Binder mutations against a DUF4142 domain-containing protein

The target was a DUF4142 domain-containing protein from Alphaproteobacteria.

Target sequence: MKHATVAAAFFGAMILLAGCGQGKVEGKDISASSSAKDIGKAYVAELTRIADALETVEDEASARAAAADIRKAADGLKNMEEELGGEISGIKAMQIFGSNYQQLADAQLRMMTALTQLQAEHPELMEIIGEETDRLGQ

Starting binder sequence: NKNKKFLKILEKARSINVRAVENGPDKEVFFEDVDEFKDVFDEAKKKVDDDDEDKFIASLLKLLYKLLIPFGEAFIEKDD

Predicted structure:
């Protein structure tokens, strides 16, 4: 386990208990009228949900459970893309990223680290996650 | 093999994200990261189109690409 992944998982568990919105999909609440701050927080929350889910995977049962959480995150991210559209100017996206750049970058790094490690150590479980996430999104 | 191909794509994407965290506001370095990520995404998309087996990985890389590119473009536009 890489040092950054272990530290992030430990602190993430401690902090996320205080910020619990477990059934809520933050990206589903976003619309074109949402503030850049709220949009950025929703992106961070959904990417964090993916990272948290991937970090729990150790067998087929946990892989299927993770897929449900990843599906929720994917739906929230898709809603944000649709509500904000490719037709919403890059200015809005700049405000979103500029307001939350470090938090977004950290969340993306956590997610990519978890994906890479899972693919390296449990590629068969990664395949299960992908198939189940797709099934749940139909 | 198939696993090794996808691991290479993921490792490259992760290294780009490491640099994004470490380099933050340095827009010349960030701009190089955006260009490299575009190459990673294009490679992942091509493999999905050819093999039809790794839609999940390509979808996640597409998402990250969509988040990074508008930020990089904003840095360029601010220089105008």
């Amino acid at each position: 386990m890489k040092h950054a992944t272990v530290a992030a998982a430990f602190f993430g568990a401690m902090i996320l208990l205080a910020g619990c919105g477990q059934g809520k999909v933050e990206g589903k609440d976003i619309s074109a009228s949402s503030s850049a701050k709220d949009i950025g927080k929703a992106y961070v929350a959904e990417l964090t949900r993916i990272a948290d889910a991937l970090e729990t995977v150790e067998d087929e049962a946990s892989a299927r459970a993770a897929a449900a959480d990843i599906r929720k995150a994917a739906d929230g991210l898709k809603n944000m893309e649709e509500e904000l559209g490719g037709e919403i100017s890059g200015i809005k996206a700049m405000q979103i990223f500029g307001s939350n750049y470090q938090q977004l970058a950290d969340a993306q790094l956590r997610m990519m680290t978890a994906l890479t490690q899972l693919q390296a150590e449990h590629p068969e479980l990664m395949e299960i996650i992908g198939e189940e996430t797709d099934r749940l999104g139909q | 093999n198939k696993n090794k191909k996808f691991l290479k794509i993921l490792e490259k994407a992760r290294s780009i994200n490491v640099r994004a965290v470490e380099n933050g506001p340095d827009k010349e370095v960030f701009f190089e990261d955006v260009d490299e990520f575009k190459d990673v995404f294009d490679e992942a998309k091509k493999k999905v189109d050819d093999d039809d087996e790794d839609k999940f990985i390509a979808s996640l890389l597409k998402l990250l690409y969509k988040l990074l590119i508008p930020f990089g473009e904003a840095f360029i536009e601010k220089d105008d």

All structures and outcomes here were predicted by computation, not measured.

With L10->I + F30->L + F56->Y, predicted affinity fell relative to the starting binder, which served as the template. There, L10 in helix 1 lay against target L115, T116 and Q119, F30 in helix 2 against target Y101, and F56 in helix 3 among target I70, M126, I129 and G130. A tyrosine hydroxyl may have suited that last, nonpolar patch poorly, but the design could not be placed reliably on the target, so the cause was uncertain.

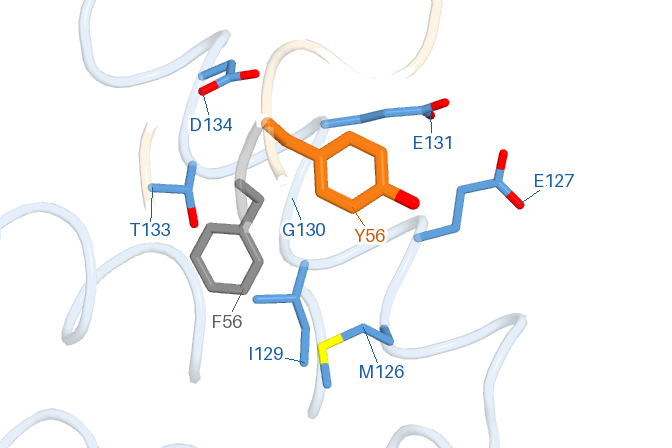
F56->Y overlaid on the template's pose near target M126, I129 and G130, with the old side chain gray, the new one orange and target residues blue. The close-ups each come from a single predicted structure, whose polar contacts are dashed; the text goes by what most predictions agree on, which may be fewer bonds.

N17->D + L67->K + F71->N also underperformed in silico. In the template, N17 in helix 1 touched target Q108 and L109, while in helix 3, L67 met target Y43 and L47, and F71 met target F97 and Y101. No dependable binding position emerged. Placing charged or polar groups against these largely hydrophobic residues was a plausible cause.

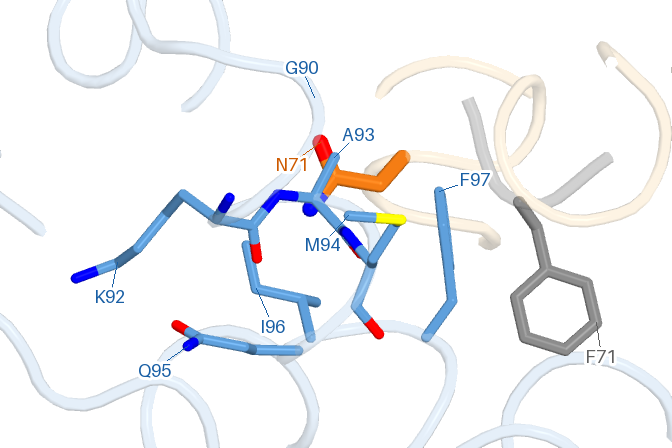
F71->N overlaid on the template's pose, with target A93, M94 and F97.

Computed binding went down with R14->E + F56->L + L67->I. Binder R14, in helix 1, had rested on target M112 and T113. The mutations reversed its charge, removed the ring facing target M126 and I129, and reshaped the side chain beside target L47. The modelled complex was too uncertain to show which mattered.

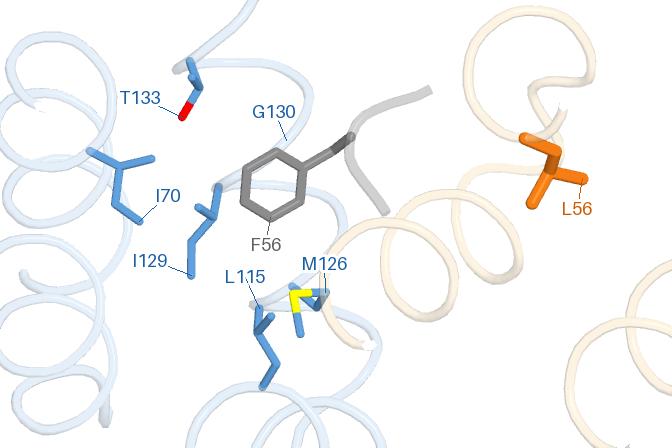
F56->L overlaid on the template's pose, with target I70, M126 and I129.

L67->D + L68->I + E77->F, all in helix 3, made a poorer predicted binder. Binder L68 had only grazed target Q108, and E77 had no consistent partner. The new contacts could not be established, but the likeliest liability was a carboxylate where L67 had covered target Y43 and L47, since burying an unpaired charge is costly.

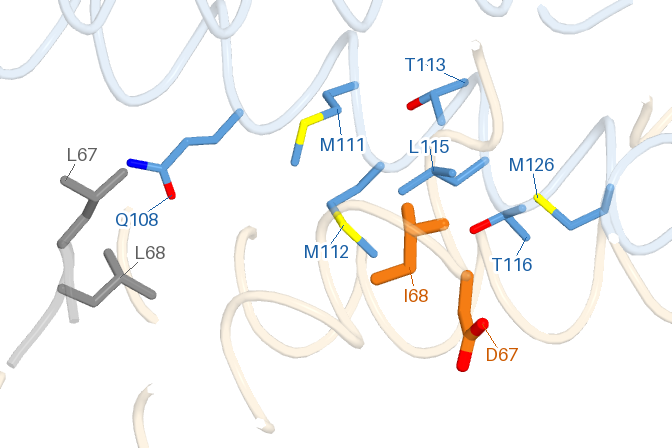
L67->D + L68->I overlaid on the template's pose, with target Q108, M111 and M112.

Predicted affinity rose sharply with N17->V + D52->A + L64->F, and this design became the template. In helix 3, L64 had touched target Q108, M111 and M112, and F64 settled against the two methionines, whose flexible, sulfur-bearing side chains suit aromatic rings. Binder D52 had lacked a stable contact, whereas A52 lay against target E131 and D134, perhaps because charge repulsion was gone. Binder V17 kept target L109 but not Q108. Elsewhere, binder K4 gained a hydrogen bond to the backbone of target A120. The gain could not be assigned to any single mutation.

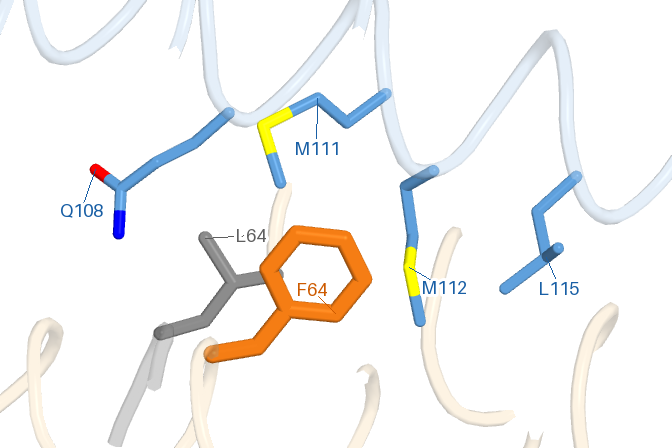
L64->F with target Q108, M111, M112 and L115.

V21->K + A52->G + F75->I was computed to be unfavorable. In helix 1, K21 retained valine's contact with target A105 and added D106. In helix 3, however, G52 lost target E131 and D134, and I75 lost the contact that F75 had made with target Y101. These losses, along with glycine's tendency to loosen helices, may have outweighed having a lysine near an aspartate.

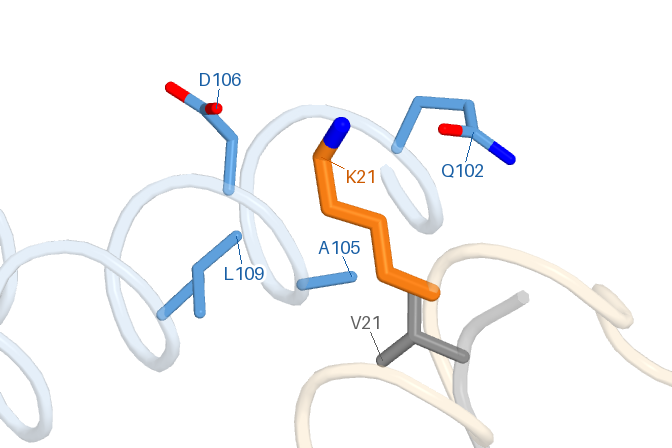
V21->K with target Q102, A105, D106 and L109.

L67->I + P70->I gave a far better predicted binder, and both mutations were carried forward. Binder I67 kept target L47 and exchanged Y43 for L104 and Q108. One turn along helix 3, binder I70 retained proline's partners, target I88 and F97, and picked up Y43. The pair thus covered more hydrophobic residues, and removing proline may also have steadied the helix. L67->I had already appeared in a design that underperformed, so either its companions were responsible there or its effect depended on context.

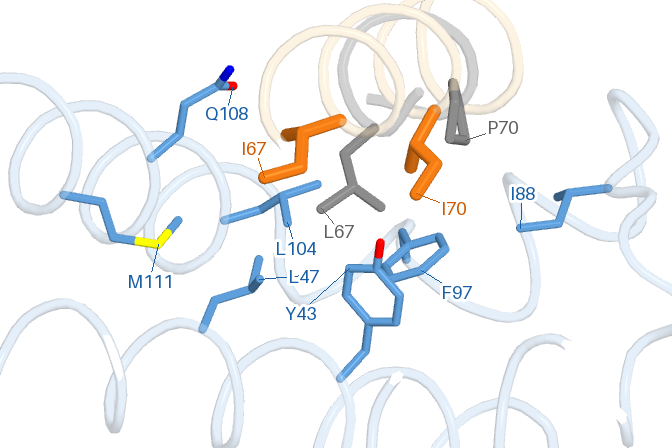
L67->I + P70->I with target Y43, L47, I88, F97 and L104.

The design with L60->F + F71->I + A74->V outperformed the template in silico and replaced it. Binder L60 had touched only target L115, while F60 also reached I50 and L54. Farther along helix 3, V74 added target M94 and F97 to alanine's contact with A93. Binder I71 kept target A105 but gave up the ring's contacts with Y101 and L104. Fuller hydrophobic packing at positions 60 and 74 probably contributed, though the mutations were not tested separately.

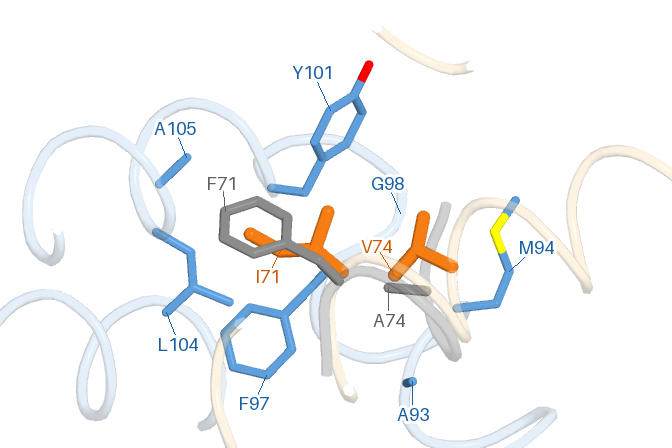
F71->I + A74->V with target A93, M94, F97, Y101 and A105.

F64->Y + E77->A sent computed binding steeply down. In the template, F64 lay among target Q108, M111, M112 and L115. Y64 gained a hydrogen bond to the backbone of Q108 but lost M111 and L115. Binder E77 had by now come to rest on target G90, I91 and M94, of which A77 kept only M94. The added bond apparently did not repay the packing lost at the two sites.

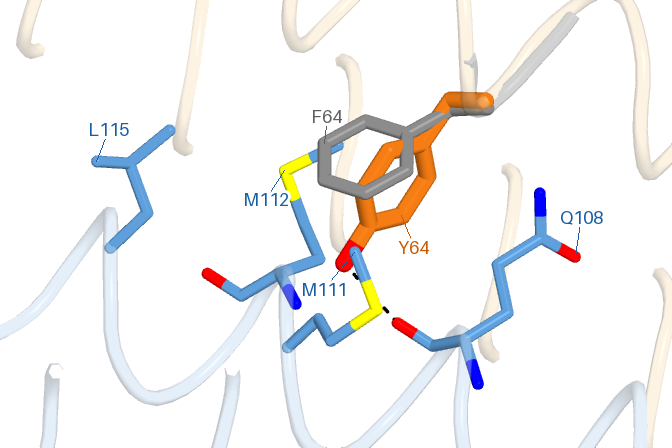
F64->Y with target Q108, M111, M112 and L115.

Predicted affinity fell with R14->Y + I71->M. Binder Y14 stayed on target M112 and T113 and added L109, but lacked arginine's hydrogen bond to T113. Binder M71 reached target Y101 as well as A105. Meanwhile, binder F37 left target M112, binder I70 left target L104, and binder K78 lost its hydrogen bond to the backbone of target G98. The extra local packing may have come at the expense of more useful interactions.

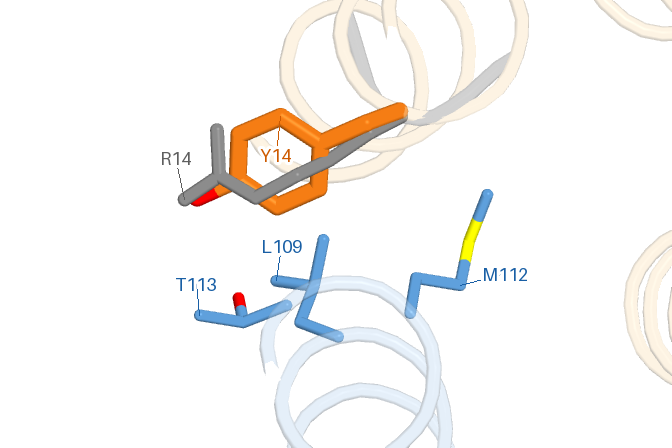
R14->Y with target L109, M112 and T113.

R14->K + F64->Y was a much poorer predicted binder. Binder K14 preserved the positive charge and the packing against target M112 and T113, but not the hydrogen bond to T113. Binder Y64 again lost target L115, although it kept M111. Two large declines sharing F64->Y suggested that a hydroxyl was poorly accommodated in this mostly nonpolar site, but each design carried another mutation too.

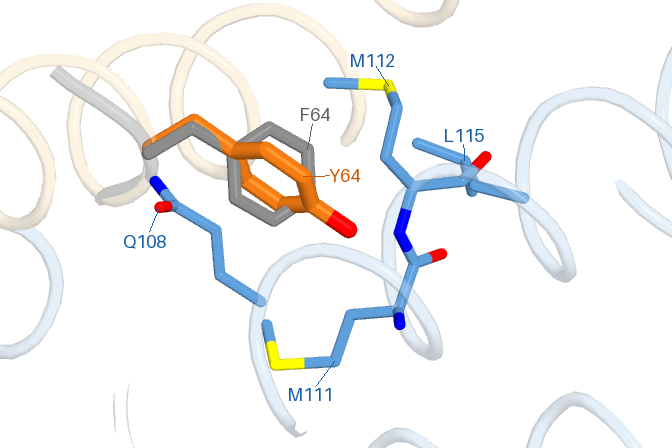
F64->Y beside target Q108, M111, M112 and L115.

L7->F + E73->Q + V74->A underperformed in silico. In helix 1, F7 kept target A120 and added T116, but the backbone hydrogen bond from L7 to target Q119 disappeared. In helix 3, Q73 behaved like glutamate, touching target S89 and hydrogen bonding to the backbone of G90. Binder A74 withdrew from target M94 and F97, leaving only A93, which supported the idea that valine's extra bulk was useful.

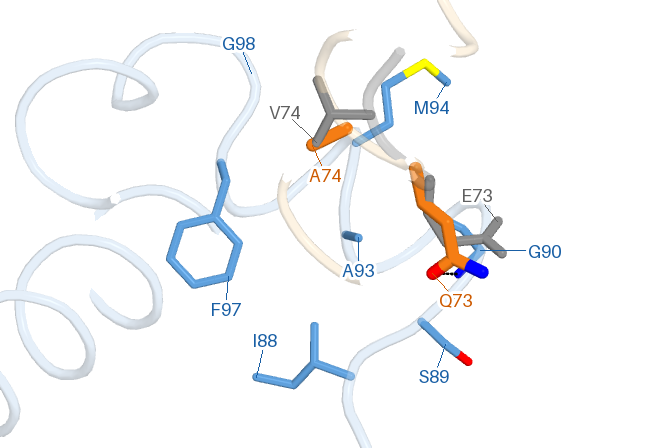
E73->Q + V74->A with target S89, G90, A93, M94 and F97.

N3->V + P25->W + I57->Y was computed to be strongly unfavorable. Near the binder's N terminus, V3 touched target Q119 where N3 had touched P123. Loop residue W25 gained a contact with target Y101 that proline had lacked, and Y57 in helix 3 kept target M126 while adding a hydrogen bond to Q119. These local gains did not explain the result. A displaced N terminus might have, since binder K4 lost target A120 and P123, and binder F6 lost its backbone hydrogen bond to target Q119.

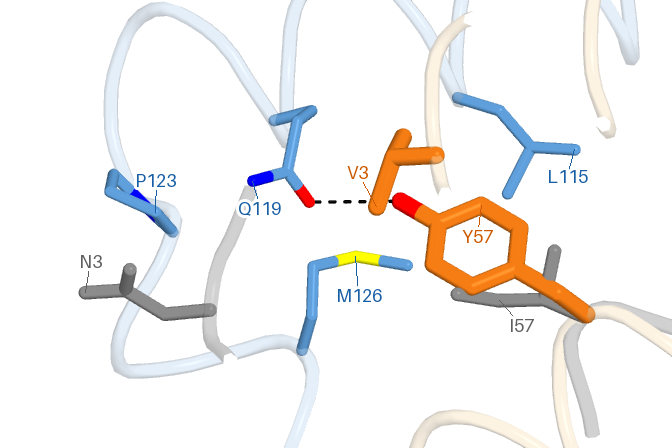
N3->V + I57->Y with target L115, Q119, P123 and M126.

With L63->K + I67->V, predicted affinity fell a long way. Binder L63, midway along helix 3, had nestled among target L47, L77 and M111, whereas K63 found no lasting partner. The shorter V67 kept target L104 and Q108 but no longer reached L47. Both positions therefore let go of target L47, and lysine's charge was probably a poor match for that hydrophobic patch.

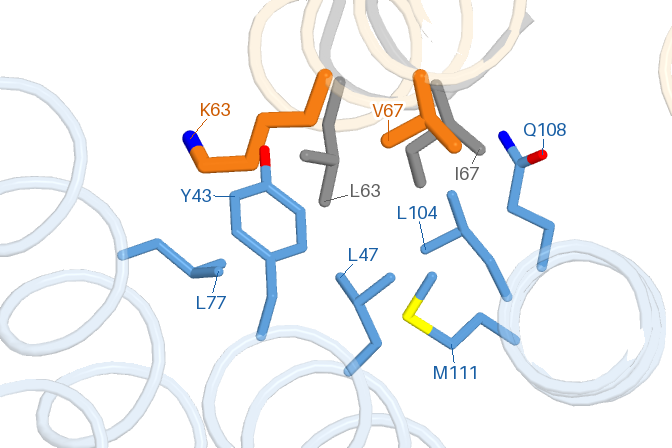
L63->K + I67->V with target L47, L77, L104, Q108 and M111.

Computed binding went down for L7->V + F64->A + F75->W. Binder A64 retained the backbone hydrogen bond to target Q108 but none of the ring's packing, while binder F60 picked up target M111 and M112, perhaps compensating in part. V7 lost target A120 and only brushed Q119, and binder K4 and F6 lost their hydrogen bonds to those residues. Binder W75 touched target Y101, as phenylalanine had.

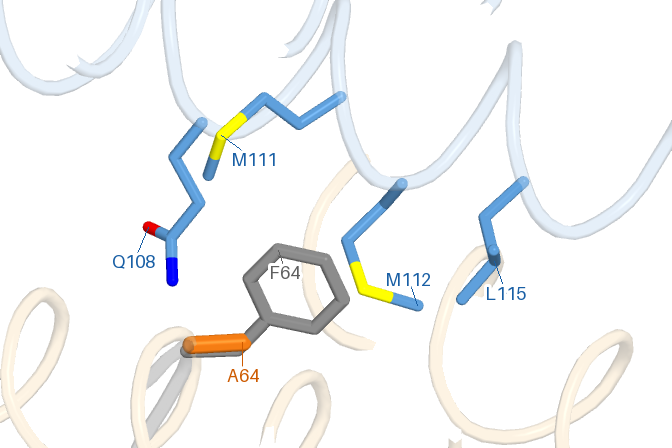
F64->A with target Q108, M111, M112 and L115.

E11->A + E53->Y + I70->R underperformed in silico by a wide margin. In helix 1, E11 had only skimmed target T116. In helix 3, E53 had lain against target M126 and the like-charged E127, and binder I70 against target I88, F97 and L104. Arginine in that hydrophobic cluster was the most plausible problem, but without a trustworthy model of the complex this remained an inference.

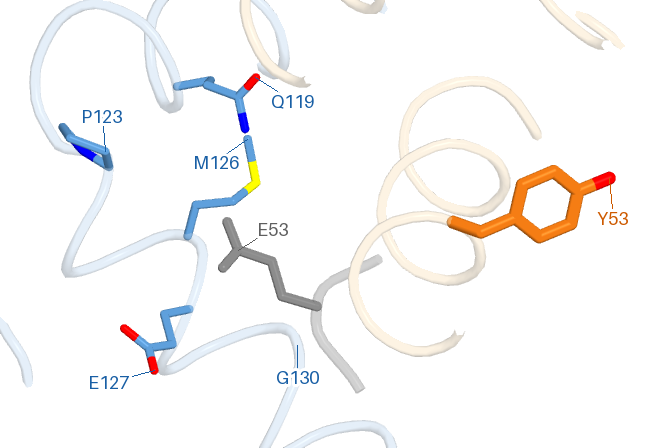
E53->Y overlaid on the template's pose, with target P123, M126 and E127.

The best design overall carried N17->V + D52->A + L60->F + L64->F + L67->I + P70->I + F71->I + A74->V. It was a far better predicted binder than the start, and its interface was modelled with confidence.

Final binder sequence: NKNKKFLKILEKARSIVVRAVENGPDKEVFFEDVDEFKDVFDEAKKKVDDDAEDKFIASFLKLFYKILIIIGEVFIEKDD

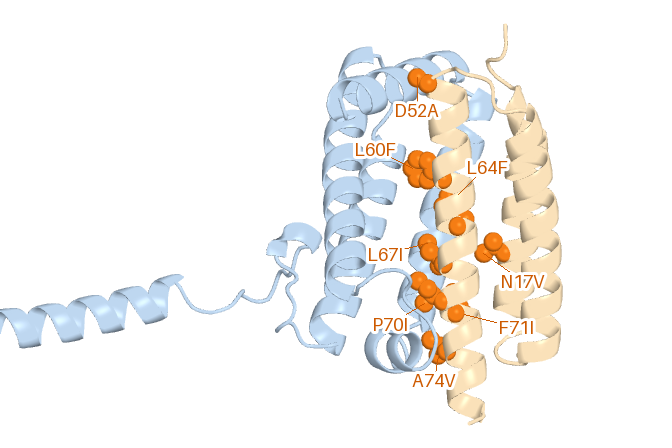
The whole final complex, with the target pale blue, the binder pale orange and side chains that differ from the start as orange spheres.

The predictions favored a long hydrophobic face on binder helix 3. At one end, A52 sat beside the target's acidic E131 and D134. Phenylalanines at binder positions 56, 60 and 64 then covered the target's M126 and I129, I50 and L54, and M111 and M112 patches, respectively. Beyond them, aliphatic side chains were favored: binder L63 and I67 on target L47, binder I70 on target I88 and F97, and binder V74 on target M94 and F97.

Around that face, the favored design held binder V17 against target L109 and kept polar links from binder R14 to target T113, binder K66 to target E81, and the binder's N-terminal residues to target Q119 and A120. Because mutations always came in groups, preferences at single positions were inferred. On that basis, the predictions argued against charges at binder positions 63, 67 and 70, tyrosine at 64, smaller side chains at 52, 64, 67 and 74, and added bulk that won local contacts while costing established hydrogen bonds.